Editing a minibinder against a Hymenobacter NTF2 family protein

The target, a nuclear transport factor 2 family protein from Hymenobacter, or possibly one domain of it: MEKEVVAVRDLIVQQAKHFLTEAGAFYPFGALLKTDGSLALIGIEDAEDVEPAKMVERLERQVWEQLAGGEALVGGIGVDLILRFSAETAPTDAVHIRLLAHYGYAIDYFITYRLAEDRLICDPLFDNEGTLTLE

The starting design, a 92-residue minibinder: DIERLVRGGIRIRINDDGEIVVTIRNRDDEETSRTYSLDDFKDAIFDFFPPIFFGVEWTFIDEDGSLTLTITPDGDLRIILRDDDDEFEVIV

Backbone model:
């Protein structure tokens, strides 16, 4: 299960970084590791006027349907957001990655990032408990 | 502590003429759209969706259908359009 989770997580990170580099932002999107071993990405078509929370709900529903149907082993959702660690700290841009598997398994990862004029600078990935993942 | 954002991104759709329209919205709400014939999009797709080069498919869903993009092992762009009970495949 750990390898499968990492594969989906890394796919979301790869695509999110590319979107951030090209557009400076990204719409919520999903990812799956299918039971045949292939990887897939899911987006909302023509996402112009859909609320972010509704995009996430639709993507999570799609992911859970694939898990429950036995078509996927692991799914995930990538979201562009702002984190505030406390009321006293400045808000920070971040990528949120939620990974989902059978039996209600869920893990959250975060990458804080900054956009320079022509560069994306990402900090190390950390989980919901603040544990860093170096690599 | 968390605020989800719609600050922009890359979105796609297929128009009535069967062309791919890619729209980029930046954080200043400036939008640029470009329309690609399917042949032109085959050459451009890696600029937007690099994992597709490694056999990762992209599916874009809406309320009653979907658009799936895959690069075949032969290097062709496979496009699958689903609308309710109908499914159409185009290979470029």
């Amino acid at each position: 299960m750990e390898k499968e989770v990492v594969a989906v997580r890394d796919l979301i990170v790869q695509q999110a970084k590319h979107f951030l580099t090209e557009a400076g932002a990204f719409y919520p999107f999903g990812a799956l590791l299918k039971t045949d071993g292939s990887l897939a990405l899911i987006g909302i078509e023509d996402a112009e006027d859909v609320e972010p929370a509704k995009m996430v709900e639709r993507l999570e529903r799609q992911v859970w349907e694939q898990l429950a149907g036995g078509e996927a082993l692991v799914g995930g959702i990538g979201v562009d957001l702002i984190l505030r660690f406390s009321a006293e700290t400045a808000p920070t841009d971040a990528v949120h990655i939620r990974l989902l598997a059978h039996y209600g398994y869920a893990i959250d990862y975060f990458i804080t990032y900054r956009l320079a004029e022509d560069r994306l600078i990402c900090d190390p990935l950390f989980d919901n408990e603040g544990t860093l993942t170096l690599e | 502590d968390i605020e989800r954002l719609v600050r922009g991104g890359i979105r796609i759709r297929i128009n009535d003429d069967g062309e791919i329209v890619v729209t980029i919205r930046n954080r200043d709400d400036e939008e640029t759209s470009r329309t690609y014939s399917l042949d032109d999009f085959k050459d451009a797709i890696f600029d937007f969706f690099p994992p597709i080069f490694f056999g990762v498919e992209w599916t874009f869903i809406d309320e009653d259908g979907s658009l799936t993009l895959t690069i075949t092992p032969d290097g062709d762009l496979r496009i699958i359009l689903r609308d309710d009970d109908d499914e159409f495949e185009v290979i470029v």

The binder's first strand pairs with the target strand around Ile82, and its fifth pairs with target Leu41 through Glu45. Other binder residues meet a target helix bearing Gln15, His18 and Phe19, and the acidic loop from Glu45 to Glu48. The structures here are computed rather than measured, so every effect on binding is a prediction. Each candidate edits the best binder so far, called the reference.

Would Leu5Arg with Phe54Ile disrupt binding? Yes, predicted binding weakens. The binder's loop residue 5 still lies against target Ile82, but its new charge finds no partner. Helix residue 54 gives up a faint contact with target Gln14, and nearby binder Phe49 and Pro51 lose hydrophobic contacts, suggesting that this helical region sits less snugly.

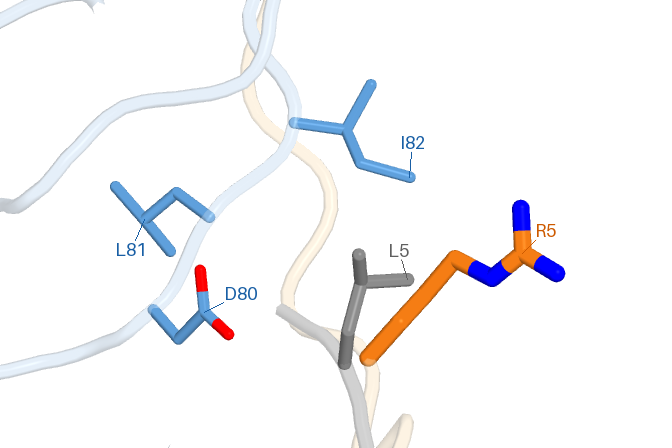
Leu5Arg beside target Asp80, Leu81 and Ile82, with the old side chain gray, the new one orange and target residues blue. Throughout, dashed lines are the polar contacts of just the one model drawn; the text follows the consensus of the predictions, so the two can differ.

Is the variant with Glu3Asp and Glu31Met a worse binder than the reference? No, it is predicted to be equivalent. In the first strand, binder Asp3 keeps its backbone bond to target Ile82 and adds a salt bridge to Arg84. Binder Met31 replaces a negative charge near target Glu48 with a neutral contact. Both look sensible, yet bring no net gain, and neither is kept.

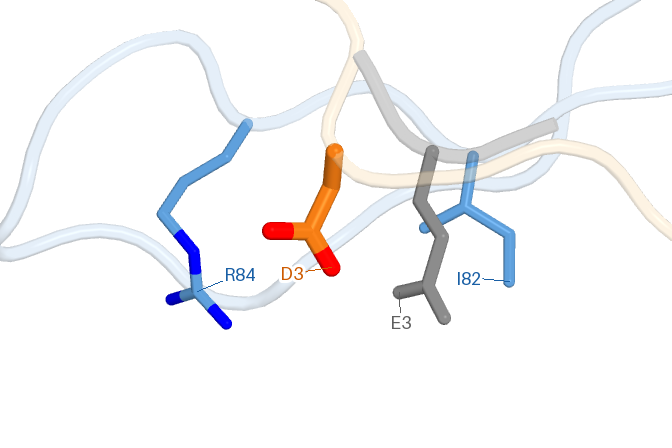
Glu3Asp with target Ile82 and Arg84.

Do Leu5Arg, Gly8Ala, Arg11Ser and Ile24Thr together raise, lower or preserve binding? They are predicted to raise it. This time binder Arg5 forms salt bridges with target Asp80 and Asp93, taking over from binder Arg7, and hydrogen-bonds to target Tyr113. In the second strand, Ser11 trades a salt bridge with target Glu48 for hydrogen bonds to that residue and the Ala47 backbone. Binder Ala8 shifts a backbone bond from target Phe26 to Tyr27, while Thr24 stays against target Ala23. No edit can claim the credit alone, and all four enter the reference.

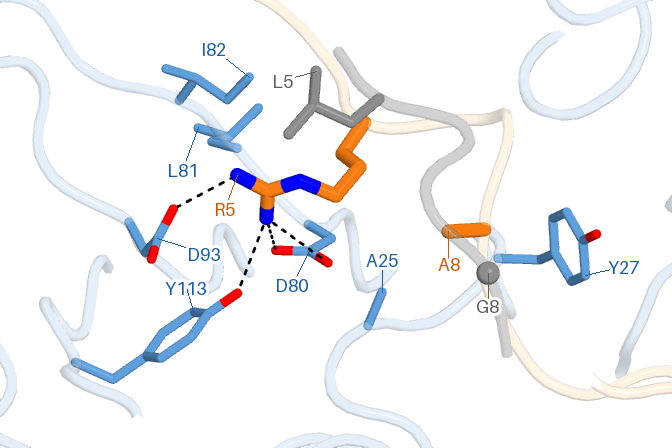
Leu5Arg and Gly8Ala among target Tyr27, Asp80, Ile82, Asp93 and Tyr113.

Is the combination of Ile12Val, Arg13Lys and Phe60Trp harmful or helpful? Harmful, by prediction. All three border the target's acidic loop. Binder residue 12 loses its backbone bond to target Asp46, and Trp60 keeps target Gly43 but no longer touches Glu45. Binder Lys13 gains a salt bridge to target Asp46, which apparently cannot make up for the looser fit.

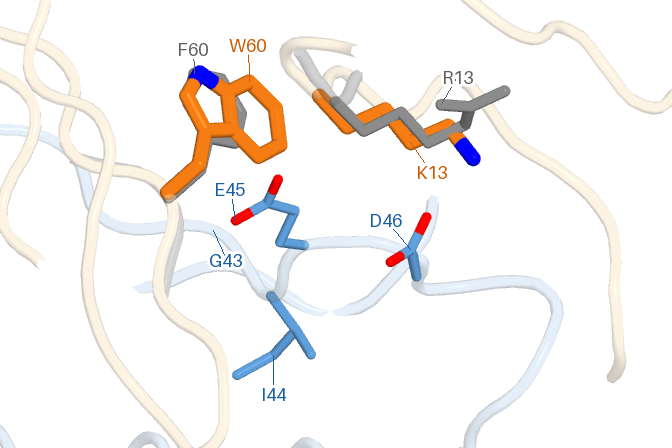
Phe60Trp and Arg13Lys along target Gly43, Ile44, Glu45 and Asp46.

What affinity change is expected from Ser11Gly with Thr23Ile? A large decrease. Without a side chain, binder residue 11 loses its hydrogen bonds to target Ala47 and Glu48 and only grazes Tyr27. On the neighboring binder strand, Ile23 mostly loses touch with target Glu48. Removing two hydroxyls beside a polar loop is a plausible cause.

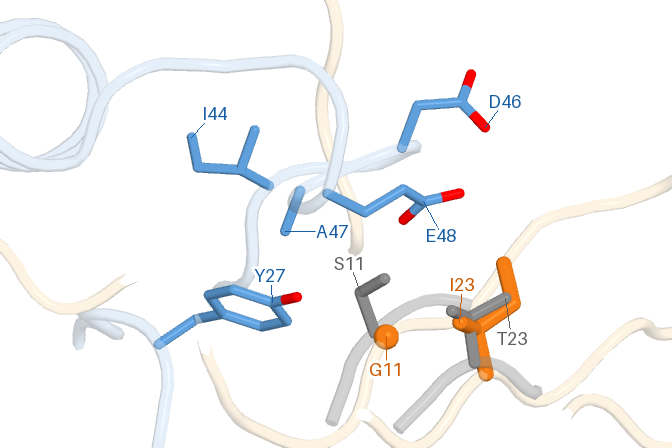
Ser11Gly and Thr23Ile near target Tyr27, Ala47 and Glu48.

Would Arg7Ile, Thr23His, Glu31Tyr and Val56Ile disrupt binding? Yes, severely in the model. The edited positions do little to explain it: Ile7 finds target Ala25, His23 hydrogen-bonds to target Glu48, Tyr31 removes a like charge there, and Ile56 covers the same hydrophobic patch as valine. The damage may lie elsewhere, since binder Ser11 and Phe48 lose hydrogen bonds to target Ala47 and Gln15, respectively.

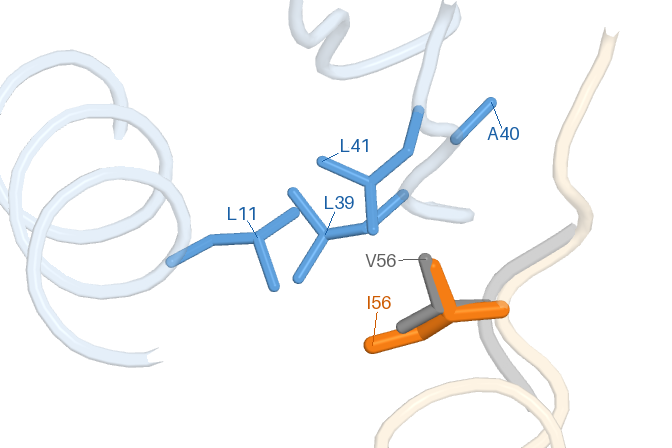
Val56Ile against target Leu11, Leu39, Ala40 and Leu41.

Is the variant with Val6Phe, Ala8Trp and Ser11Phe worse than the reference? Yes, its predicted binding is far worse. Binder Phe6 reaches target Ala53, Val56 and Val79, and Trp8 and Phe11 both lean on target Tyr27. But the serine's hydrogen bonds vanish, as do backbone bonds from the binder's first strand to target Ile82 and Arg84. The added bulk may pry that strand away.

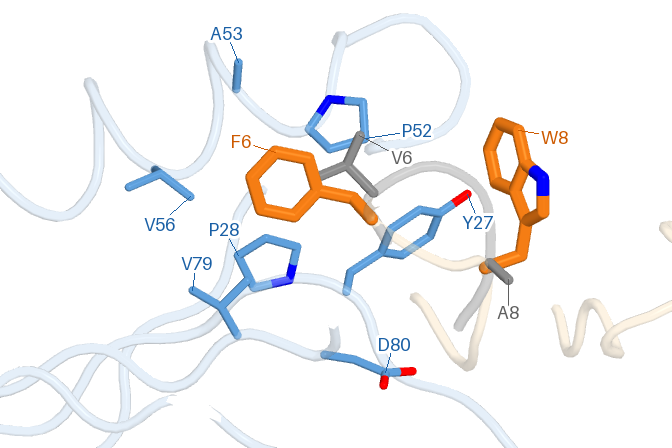
Val6Phe and Ala8Trp with target Tyr27, Pro52, Ala53, Val56 and Val79.

Do Phe48Leu, Phe49Leu, Ile61Lys and Leu67Ser raise, lower or preserve binding? They lower it sharply in the prediction, which yields no reliable arrangement of the complex. In the reference, binder Phe48 and Phe49 meet target Gln15 and Phe19, Ile61 rests on target Ile42, Ile44 and Arg58, and Leu67 brushes target Glu45. Lysine would seem ill suited to that partly greasy, partly positive spot, but the cause remains uncertain.

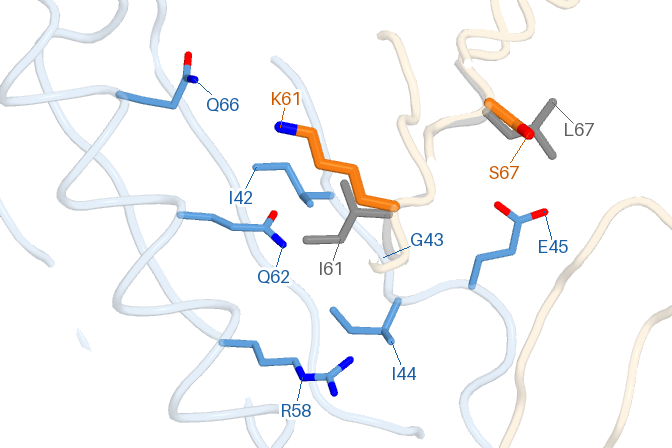
Ile61Lys and Leu67Ser near target Ile42, Ile44, Glu45 and Arg58.

Is the set Arg4Trp, Pro50Ser, Val56Met and Trp58Ile harmful or helpful? Very harmful, the model suggests. Binder Trp4 adds contacts with target Pro52 and Leu81, but the fifth strand gives up much more. Tryptophan 58 had reached target Gln15, Phe19, Phe29 and Leu41 through Gly43, whereas isoleucine touches just Leu41. Binder Met56 retains only target Leu39, and Ser50 leaves target His18 for Gln15. The shrunken hydrophobic contact probably matters.

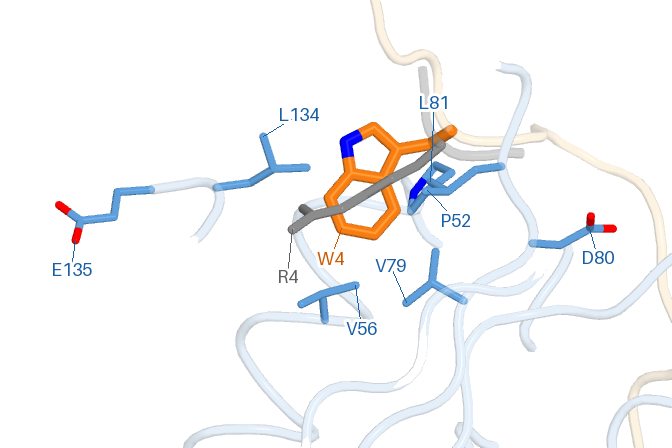
Arg4Trp beside target Pro52, Val56, Val79 and Leu81.

What affinity change is expected from Ala8Gly with Ile10Phe? A decrease. Binder Gly8 makes backbone bonds to both target Phe26 and Tyr27, and Phe10 adds target Glu22 to its contacts with Phe19 and Ala23. However, binder Arg5 loses its backbone bond and packing with target Asp80, so these local gains may come at a neighbor's expense.

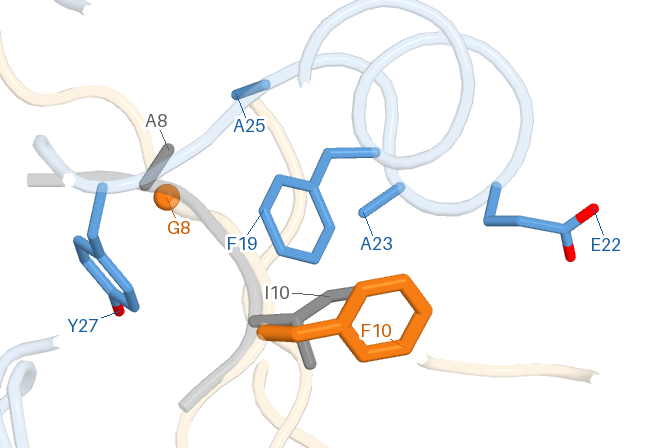
Ile10Phe and Ala8Gly with target Phe19, Glu22, Ala23 and Tyr27.

Would Asp1Ser with Phe53Gln disrupt binding? No, predicted binding improves, and both edits are carried forward. Binder Ser1 makes the same backbone bond to target Arg84 as aspartate did, and helix residue 53 has no lasting target contact before or after. The contacts leave this gain unexplained.

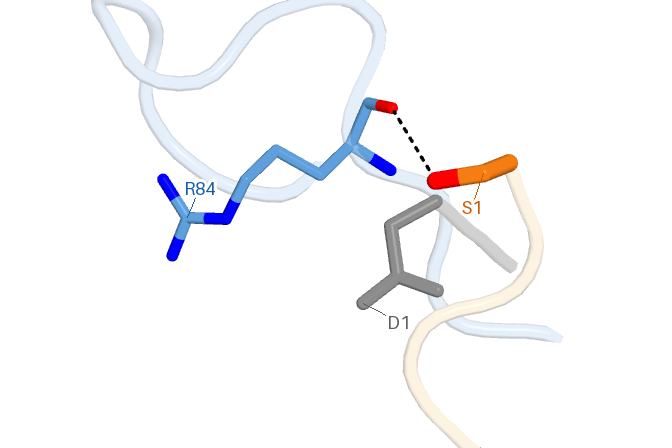
Asp1Ser next to target Arg84.

Is the variant with Ser1Arg, Thr24Gly, Asp62Leu and Leu67Phe worse than the reference? Yes, it is predicted to be much worse. Binder Leu62 and Phe67 settle against target Glu45, removing a like-charge pairing but offering that carboxylate no polar partner. Binder Gly24 loses target Ala23, and glycine may also destabilize its strand. Binder Arg1 keeps the backbone bond, though it brings a positive charge near target Arg84.

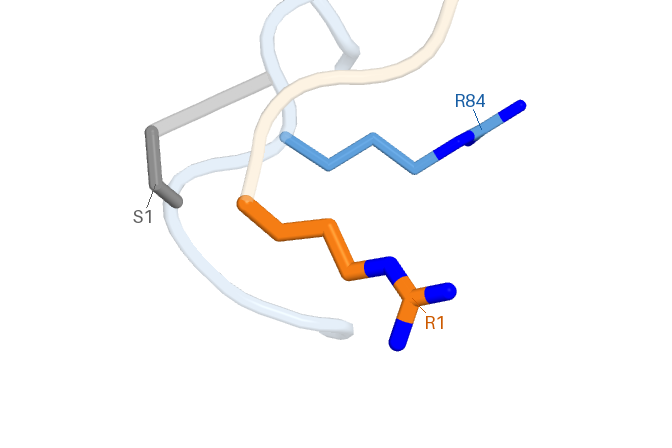
Ser1Arg next to target Arg84.

Do Gly9Tyr, Ser11Asp, Gly55Ala and Glu63Met raise, lower or preserve binding? They are predicted to lower it greatly, with no trustworthy placement of the binder. The two binder glycines had skimmed target Ala25 through Tyr27 and Leu39, where side chains might not fit. Asp11 would bring a negative charge to the target's acidic loop, and Met63 cannot keep the salt bridge to target Arg58. Any of these could contribute.

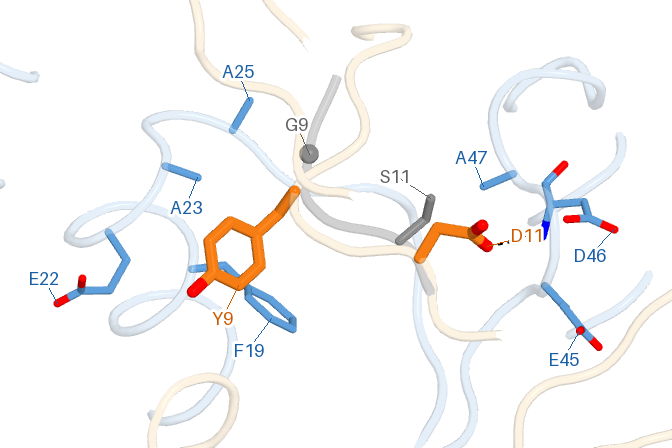
Ser11Asp and Gly9Tyr near target Phe19, Ala25, Asp46 and Ala47.

Is Ile2Leu with Ser11Thr harmful or helpful? Neither, as far as the prediction shows, and the reference stands. Binder Leu2 keeps target Leu83 but loses Leu81. Binder Thr11 stays against target Tyr27 and hydrogen-bonds to the backbone of Ile44, Asp46 and Ala47, in place of serine's bond to Glu48. Either small hydroxyl side chain seems to suit this loop.

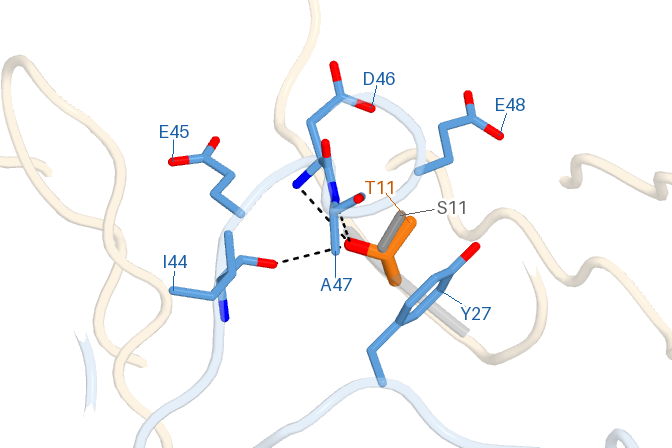
Ser11Thr with target Tyr27, Ile44, Asp46, Ala47 and Glu48.

What affinity change is expected from Val6Tyr, Arg7Asn, Ile10Phe and Ser11Arg? A steep drop. Binder Tyr6 spreads over target Pro28, Pro52, Met55 and Val56, Phe10 again reaches target Glu22, and Arg11 forms salt bridges with target Asp46 and Glu48. Binder Asn7, like the arginine before it, hardly engages. These richer contacts do not account for the loss, though crowding is possible.

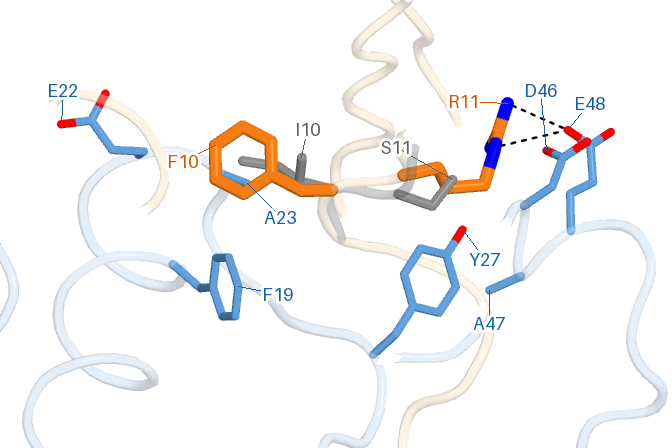
Ser11Arg and Ile10Phe with target Phe19, Glu22, Asp46 and Glu48.

Would Val6Glu, Trp58Phe and Ile61Leu disrupt binding? No, they enhance it in the model, and all three join the reference. Binder Glu6 sits more firmly on target Pro52. Binder Phe58 gives up tryptophan's hydrogen bond and some reach, but still covers target Gln15, Phe19, Leu41 and Ile42, far more than isoleucine did. Binder Leu61 keeps its backbone bonds to target Gly43 and Glu45, while its side chain turns from Ile42 and Ile44 toward Arg58 and Gln62. Which edit drives the gain is unresolved.

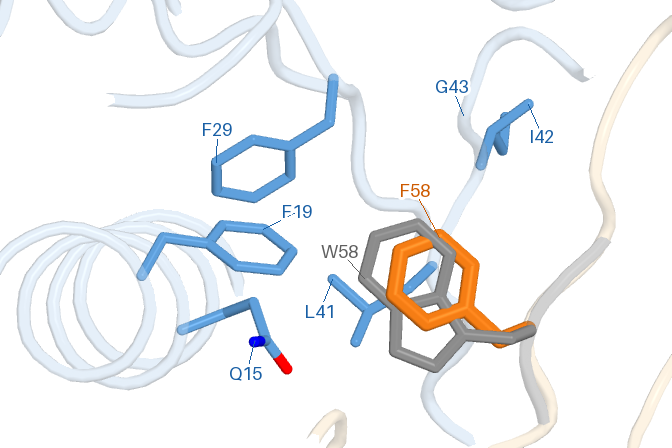
Trp58Phe among target Gln15, Phe19, Phe29, Leu41 and Ile42.

Is the variant with Arg4Asn, Ala8Arg, Arg13Tyr and Asp62Tyr worse than the reference? Yes, far worse by prediction. Binder Arg4 had stretched across target Pro52, Ala53, Val56 and Val79, and the shorter asparagine reaches only Pro52. Binder Tyr13 largely leaves the acidic loop, and Arg8 gains nothing. Binder Tyr62 contacts target Glu45 and Arg58, apparently too little to compensate.

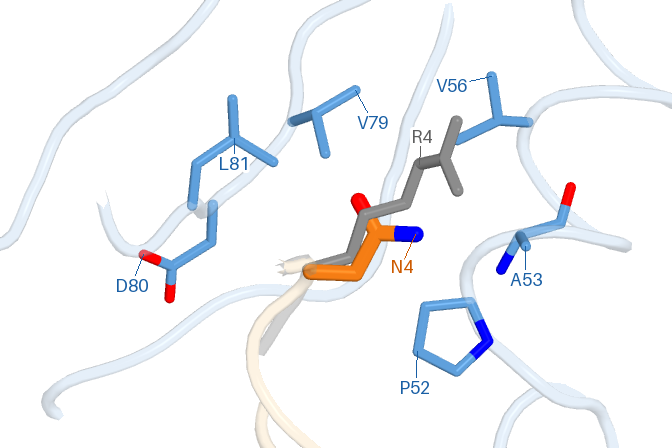
Arg4Asn beside target Pro52, Ala53, Val56 and Val79.

The best design overall is the candidate that introduced Val6Glu, Trp58Phe and Ile61Leu: SIERRERAGISIRINDDGEIVVTTRNRDDEETSRTYSLDDFKDAIFDFFPPIQFGVEFTFLDEDGSLTLTITPDGDLRIILRDDDDEFEVIV

It also carries Asp1Ser, Leu5Arg, Gly8Ala, Arg11Ser, Ile24Thr and Phe53Gln. Its predicted binding is far better than the starting design's, and its interface is modeled with confidence.

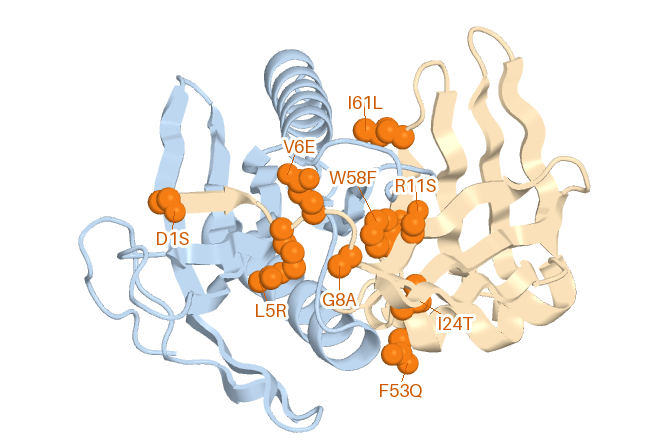
The final complex, with the target pale blue, the binder pale orange and side chains that differ from the start as orange spheres.

What does this target want? The predictions favor intact backbone pairing at two edges: binder residues 1 through 5 along target Asp80 through Arg84, and binder residues 57 through 61 along target Leu41 through Glu45. On the first, they favor a branched hydrophobic residue at binder position 2, a long arginine at 4, and an arginine at 5 that reaches target Asp80 and Asp93. On the second, they favor valine at 56, an aromatic ring at 58 against target Phe19 and Leu41, phenylalanine at 60, and leucine or isoleucine at 61. Beside the acidic loop, serine or threonine fits binder position 11.

Since every candidate combines edits, the warnings are tentative. The predictions disfavor aromatic bulk at binder positions 6 and 8 through 10, glycine or large or charged residues at 11, and trimming the hydrophobic contacts of 49, 56 and 58. Extra contacts or salt bridges are no guarantee of better predicted binding, especially when backbone bonds are lost along the way.